Mutating a nanobody against a Georgenia Hpt domain

The target is an Hpt domain-containing protein from Georgenia.

Target sequence: MSTVLDLGALRVLEDDLGHHAARDFAGRYLAELPSRIARLHRAVRDGDIEEGYAAALSLSSTSGMVGAVVVARLSRGFAVAARHGLGWPAARALGDLSAAARVTCTELATALATPAPPSHVVSRLPG

Starting nanobody, numbered sequentially: DVQLVESGGGLVQAGGSLGLSCAASGTIFKDNTMGWYRQAPGKQREMVATSILGKQIVYADSAKGRFTISRDNAKNTVYLQMNSLKPEDTAVYYCNYWSFSRSGLLSDYWGQGTQVTVSS

The predicted pose of the binder on its target:
Amino acid sequence: MSTVLDLGALRVLEDDLGHHAARDFAGRYLAELPSRIARLHRAVRDGDIEEGYAAALSLSSTSGMVGAVVVARLSRGFAVAARHGLGWPAARALGDLSAAARVTCTELATALATPAPPSHVVSRLPG
Amino acid sequence: DVQLVESGGGLVQAGGSLGLSCAASGTIFKDNTMGWYRQAPGKQREMVATSILGKQIVYADSAKGRFTISRDNAKNTVYLQMNSLKPEDTAVYYCNYWSFSRSGLLSDYWGQGTQVTVSS
């Protein structure tokens, strides 16, 4: 039972886009995840509020779509801080984000490697 | 720390083939991701193919059917076989390695890039 990944969101995405498109979106999310996290880290290190807001929002939005609920929530905290001029959360918050991303990567990659039942391929039961 | 050693770039005629390789060394975490990105002049860097945590392979639409990523885990080496090359494949190709430590610290490294030029 996962605390970082909501598989229900993946099922919603599959219902909306179809099986292949949804898995392609989630795979691209995984491929881009490190660059999005690194972008946020650099913006925080450099004190670049506008870049940090953009990085956090991009990460939060895409994470929510694939069910990476902890990464999405933590990323939104950075976006809120940037938008309201509150200064960045402590370095520990970036560590928490990265730790959640590590577990999320493993769980999502495993879910994508597991074939879904082909409900659209066989609508009739074997005889 | 991770070091990436790339090889295989060069000049090739349209329709030709080229193979790239990238060997990672140093502090290599078992659950890592390696992949290939490219950047053409005046364009943003884009993903070409990624082998995610050794579990999932993802290709850009422009690479599907023509490019193949493969990986030798014993050598920590990722390969990109590029077939049916087109002039629009001309770009600097970058190897990327990333992983998270047990504490969650992101290790993210890039190669220096290798030029691939496809002449018409």

All structures and binding effects here are computed rather than measured, and they may be mistaken.

The first variant is I52->M in the binder's CDR2. The starting sequence has no reliable docked position, so I52 has no assignable contacts. This longer, more flexible side chain is predicted to be deleterious, and the placement stays uncertain.

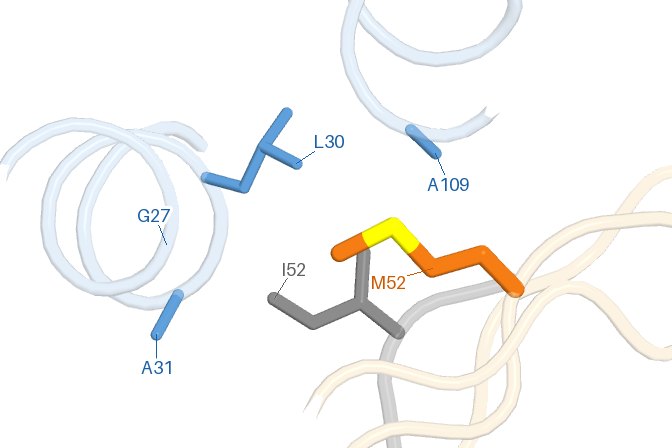
I52->M near target L30 and A31, with the old side chain gray, the new one orange and target residues blue. Here and below, any dashes link polar atoms that lie close in one sampled model; the text follows the consensus of the predictions, so the two can differ.

F100->Q + G104->L changes CDR3, where neither old residue has a known partner. The pair is predicted to be deleterious. It swaps a ring for an amide and enlarges a glycine, but without a trustworthy complex neither can be blamed.

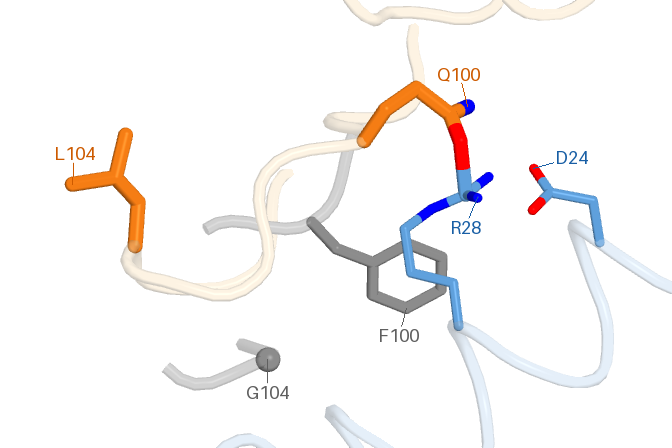
F100->Q + G104->L near target D24 and R28, with the old binder overlaid on the new pose.

V58->N replaces a CDR2 valine, also without defined contacts, with an amide. The prediction is deleterious, and the binder still finds no settled position.

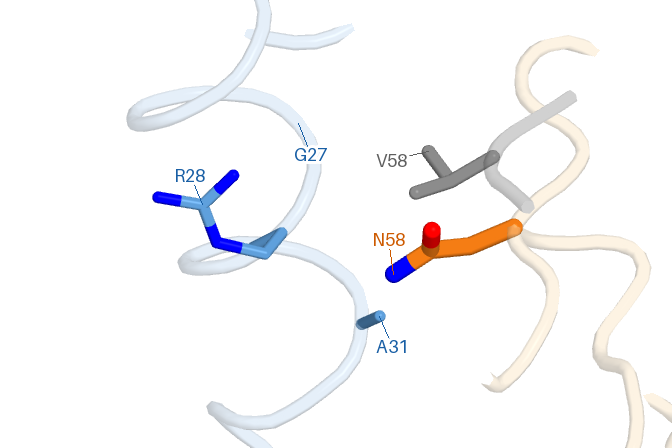
V58->N near target G27, R28 and A31.

I52->V + F100->L shrinks two hydrophobic residues whose partners are unresolved. It is predicted to be deleterious, again with no dependable interface to explain why.

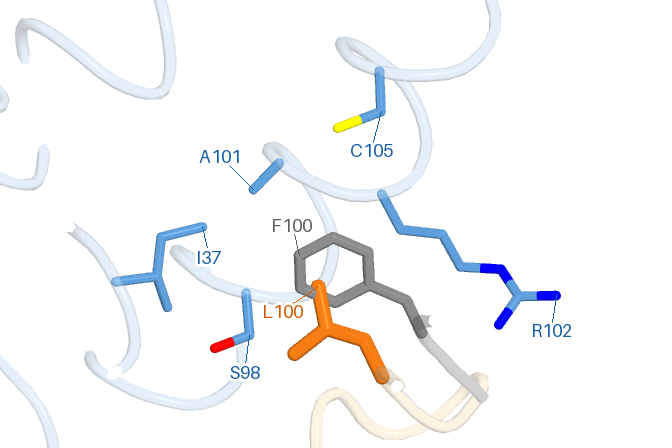
F100->L near target I37, A101 and C105.

T50->I makes a CDR2 position with no established contact more hydrophobic. This is predicted to be deleterious, and docking remains ambiguous.

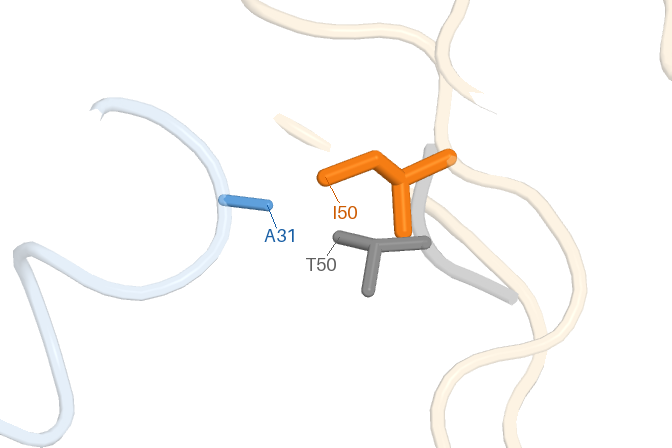
T50->I near target A31.

L53->G + S103->G removes a side chain from each of CDR2 and CDR3, neither yet placed against the target. The predicted effect is deleterious. Glycines can loosen loops, though no clear structure tests that idea. The starting sequence is still the parent sequence.

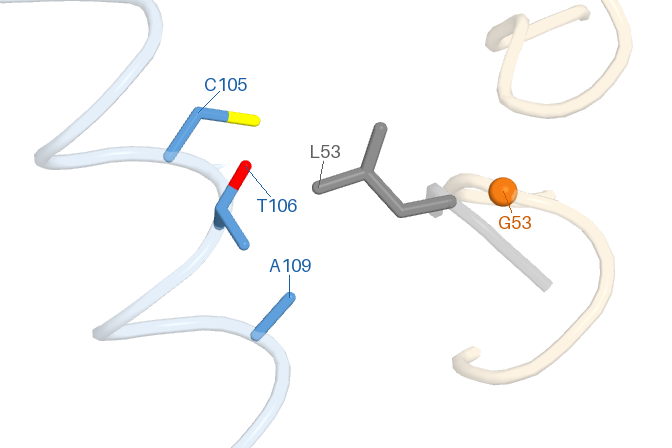
L53->G near target C105, T106 and A109.

T50->I + Q56->I + V58->N combines two earlier mutations with a new one, all at CDR2 positions without defined contacts. It is predicted to be strongly beneficial and becomes the parent sequence. The binder now docks convincingly on the target's helices. I50 rests on target A31, I56 lies against L112 and A113, and N58 hydrogen bonds to D24 while covering G27. The isoleucines plausibly suit these nonpolar surfaces, with the amide serving a polar edge. T50->I and V58->N were each unfavorable alone, so either Q56->I drives the gain or the mutations need one another.

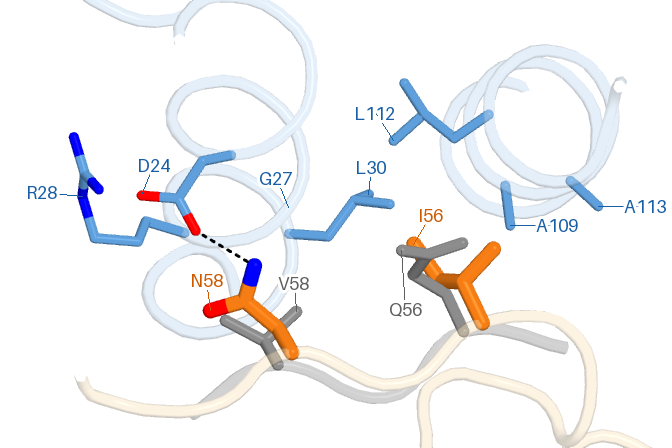
Q56->I + V58->N near target D24, G27, L112 and A113.

I56->K + N58->D puts charges at the positions touching target L112 and A113, and D24 and G27, respectively. The prediction is strongly deleterious, and the binder no longer docks reliably. An aspartate at 58 would probably repel target D24, and lysine may fit the nonpolar patch poorly, but the two effects are not separated.

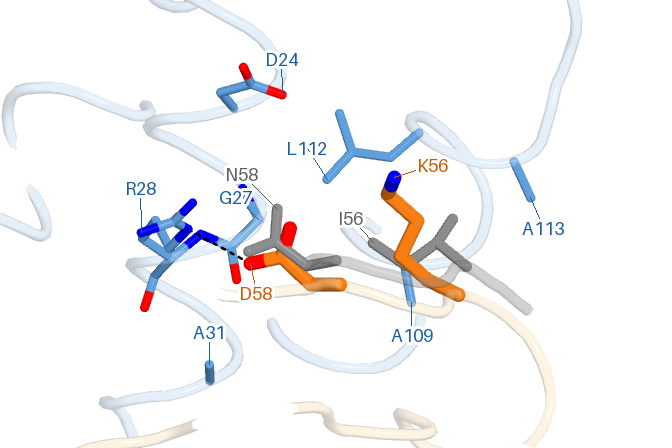
I56->K + N58->D near target D24, R28, L112 and A113.

S103->R + L105->G alters two CDR3 residues that make no consistent contact with the target. It is predicted to be beneficial, and both mutations join the parent sequence. Neither new residue makes a lasting contact either, so the interface does not explain the gain. A change in the loop's preferred shape is one possibility.

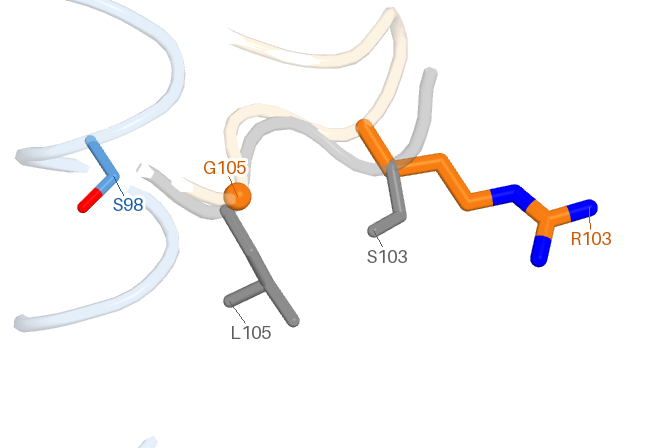
S103->R + L105->G near target S98.

Next is F100->T + R102->Y. Binder F100 sits against target I37, A101, R102 and C105, while binder R102 hydrogen bonds through its backbone to the target's own R102. This variant is predicted to be strongly deleterious. The binder docks differently, with T100 on target L74 and Y102 on V80, H84 and L86. Losing the large ring may release the original site, although the mutation at 102 could contribute.

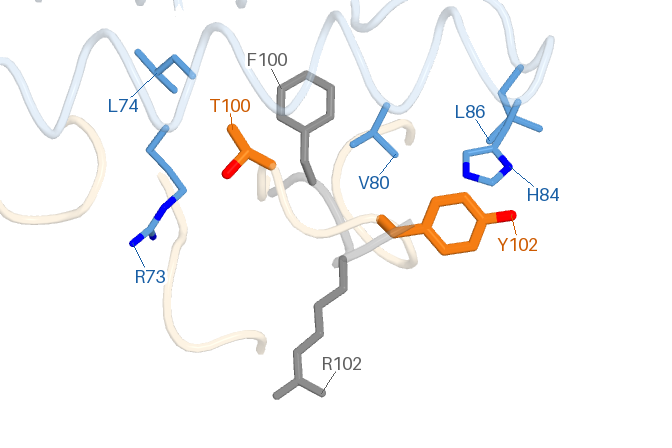
F100->T + R102->Y near target L74, V80, H84 and L86, with the old binder overlaid on the new pose.

D108->Y changes a CDR3 aspartate that has no regular partner on the target. It is predicted to be beneficial and is carried into the parent sequence. Y108 lies on target P34 and S35. In addition, binder F100 now reaches L33 and P34, and framework Y37 hydrogen bonds to the backbone of target A31. Aromatic rings stack well on proline, so the tyrosine probably adds useful surface and helps seat the neighboring residues.

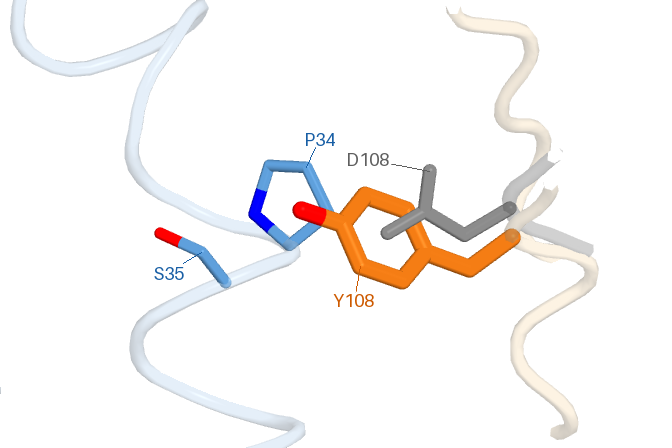
D108->Y near target P34 and S35.

In I56->R + S101->N, the old isoleucine contacts target A109, L112 and A113, and the serine only grazes target R102. The pair is predicted to be neutral, so the parent sequence stays. R56 leans on target L112 and R23 and hydrogen bonds to the L112 backbone, but it also brings its positive charge close to that of R23. Binder K55 gains a hydrogen bond to target T110, and N101 remains marginal. The new bonds may offset the repulsion and lost packing. Position 56 can evidently hold a charged residue, which makes N58->D the likelier culprit in the earlier lysine variant.

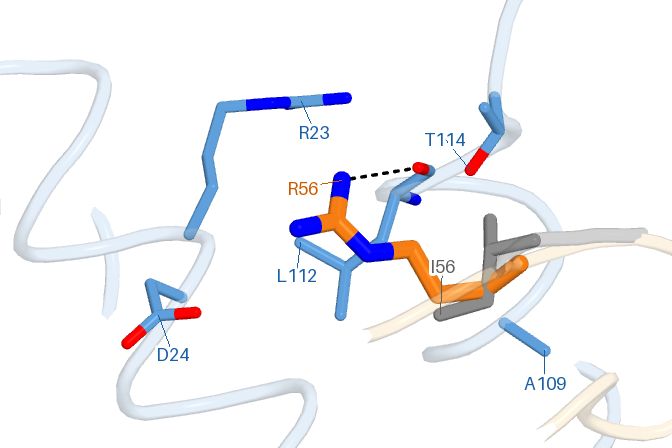
I56->R near target R23, A109 and L112, with the old binder overlaid on the new pose.

L53->F + I56->N + L106->I changes three nonpolar contacts: L53 with target C105, I56 with A109, L112 and A113, and L106 with P34. The predicted result is strongly deleterious, with no credible docking left. Asparagine may be too short and polar for position 56, phenylalanine may crowd C105, and isoleucine branches differently from leucine. Any of these could be responsible.

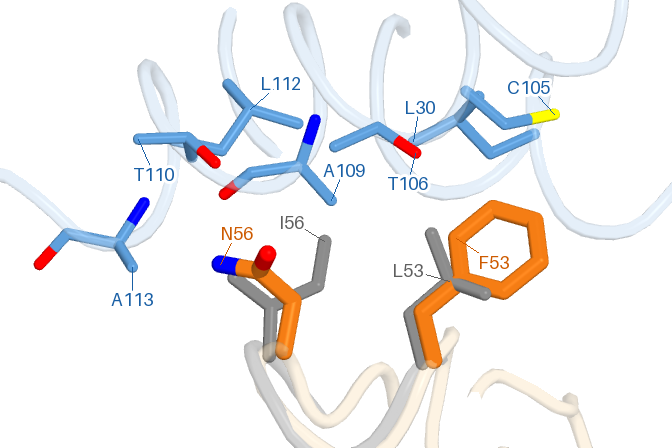
L53->F + I56->N near target C105, A109 and L112, with the variant overlaid on the earlier pose.

Y59->W + Y108->N replaces a tyrosine that just brushes target D24 and the one covering P34 and S35. It is predicted to be strongly deleterious, and the binder's position becomes uncertain. Removing the ring at 108 fits the earlier gain from adding it. However, the binder docked with aspartate there, so the bulky tryptophan may also be at fault.

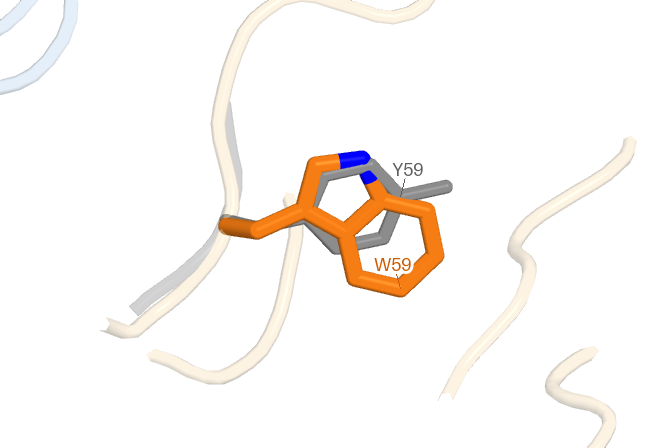
Y59->W, with the variant overlaid on the earlier pose and no target residue close enough to draw.

I52->T + I56->T affects the isoleucine against target L30 and the one against A109, L112 and A113. The prediction is strongly deleterious. T52 still meets L30, but T56 only skims L30, A109 and L112. Threonine keeps the branching while being smaller and more polar, so thinner packing at 56 is a likely cause, perhaps along with burying a hydroxyl at 52.

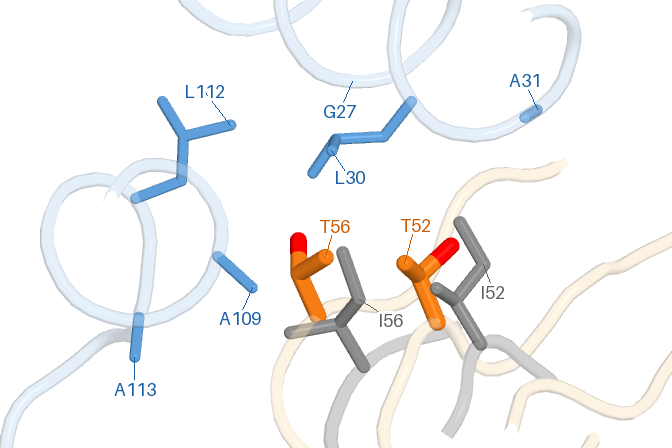
I52->T + I56->T near target L30, A109, L112 and A113.

F100->Q changes only the residue nestled among target L33, P34, I37, S98, A101, R102 and C105. It is predicted to be strongly deleterious, and no reliable complex remains. A flexible amide probably cannot fill this largely nonpolar pocket as the ring does. This isolates the importance of F100 and agrees with the unfavorable combinations that placed glutamine, leucine or threonine there.

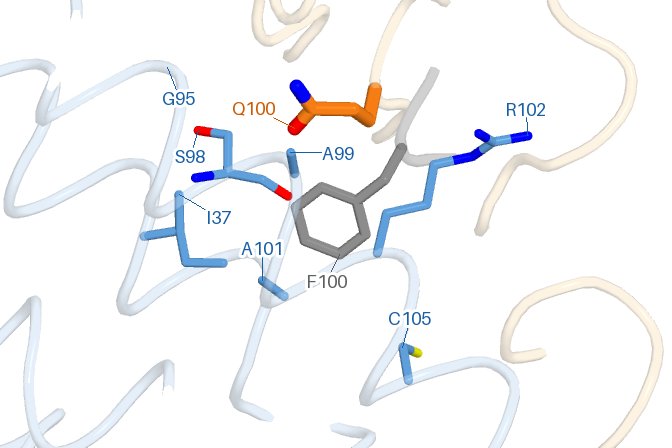
F100->Q near target I37, S98, A101, R102 and C105.

The best design carries T50->I + Q56->I + V58->N + S103->R + L105->G + D108->Y. It is predicted to bind far better than the start, with a confidently modelled interface.

Final sequence: DVQLVESGGGLVQAGGSLGLSCAASGTIFKDNTMGWYRQAPGKQREMVAISILGKIINYADSAKGRFTISRDNAKNTVYLQMNSLKPEDTAVYYCNYWSFSRRGGLSYYWGQGTQVTVSS

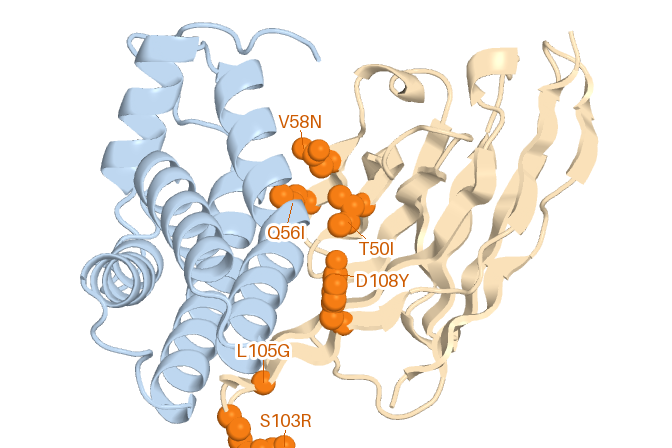
The final complex, with the target pale blue, the binder pale orange and side chains that differ from the start as orange spheres.

The predictions favor a binder that covers the target's nonpolar helical surface with both CDR3 and CDR2. In CDR3, the best evidence is for phenylalanine at 100, in the pocket around target I37, A101 and C105, and tyrosine at 108, over P34 and S35. Binder W98 and L106 also meet P34, and the G104 backbone hydrogen bonds to target S98. R103 and G105 are favored as a pair, for reasons the contacts leave open.

In CDR2, the predictions favor aliphatic side chains at 50, 52 and 53, facing target A31, L30 and C105, and a neutral hydrogen-bonding residue at 58 beside D24. Position 56 seems to need enough reach to cover L112, which isoleucine provides and arginine can also manage. Most of these preferences come from combined mutations, so they are less certain. The changes to avoid are loss of the ring at 100 or 108, short polar residues at 56, and an acidic residue facing target D24.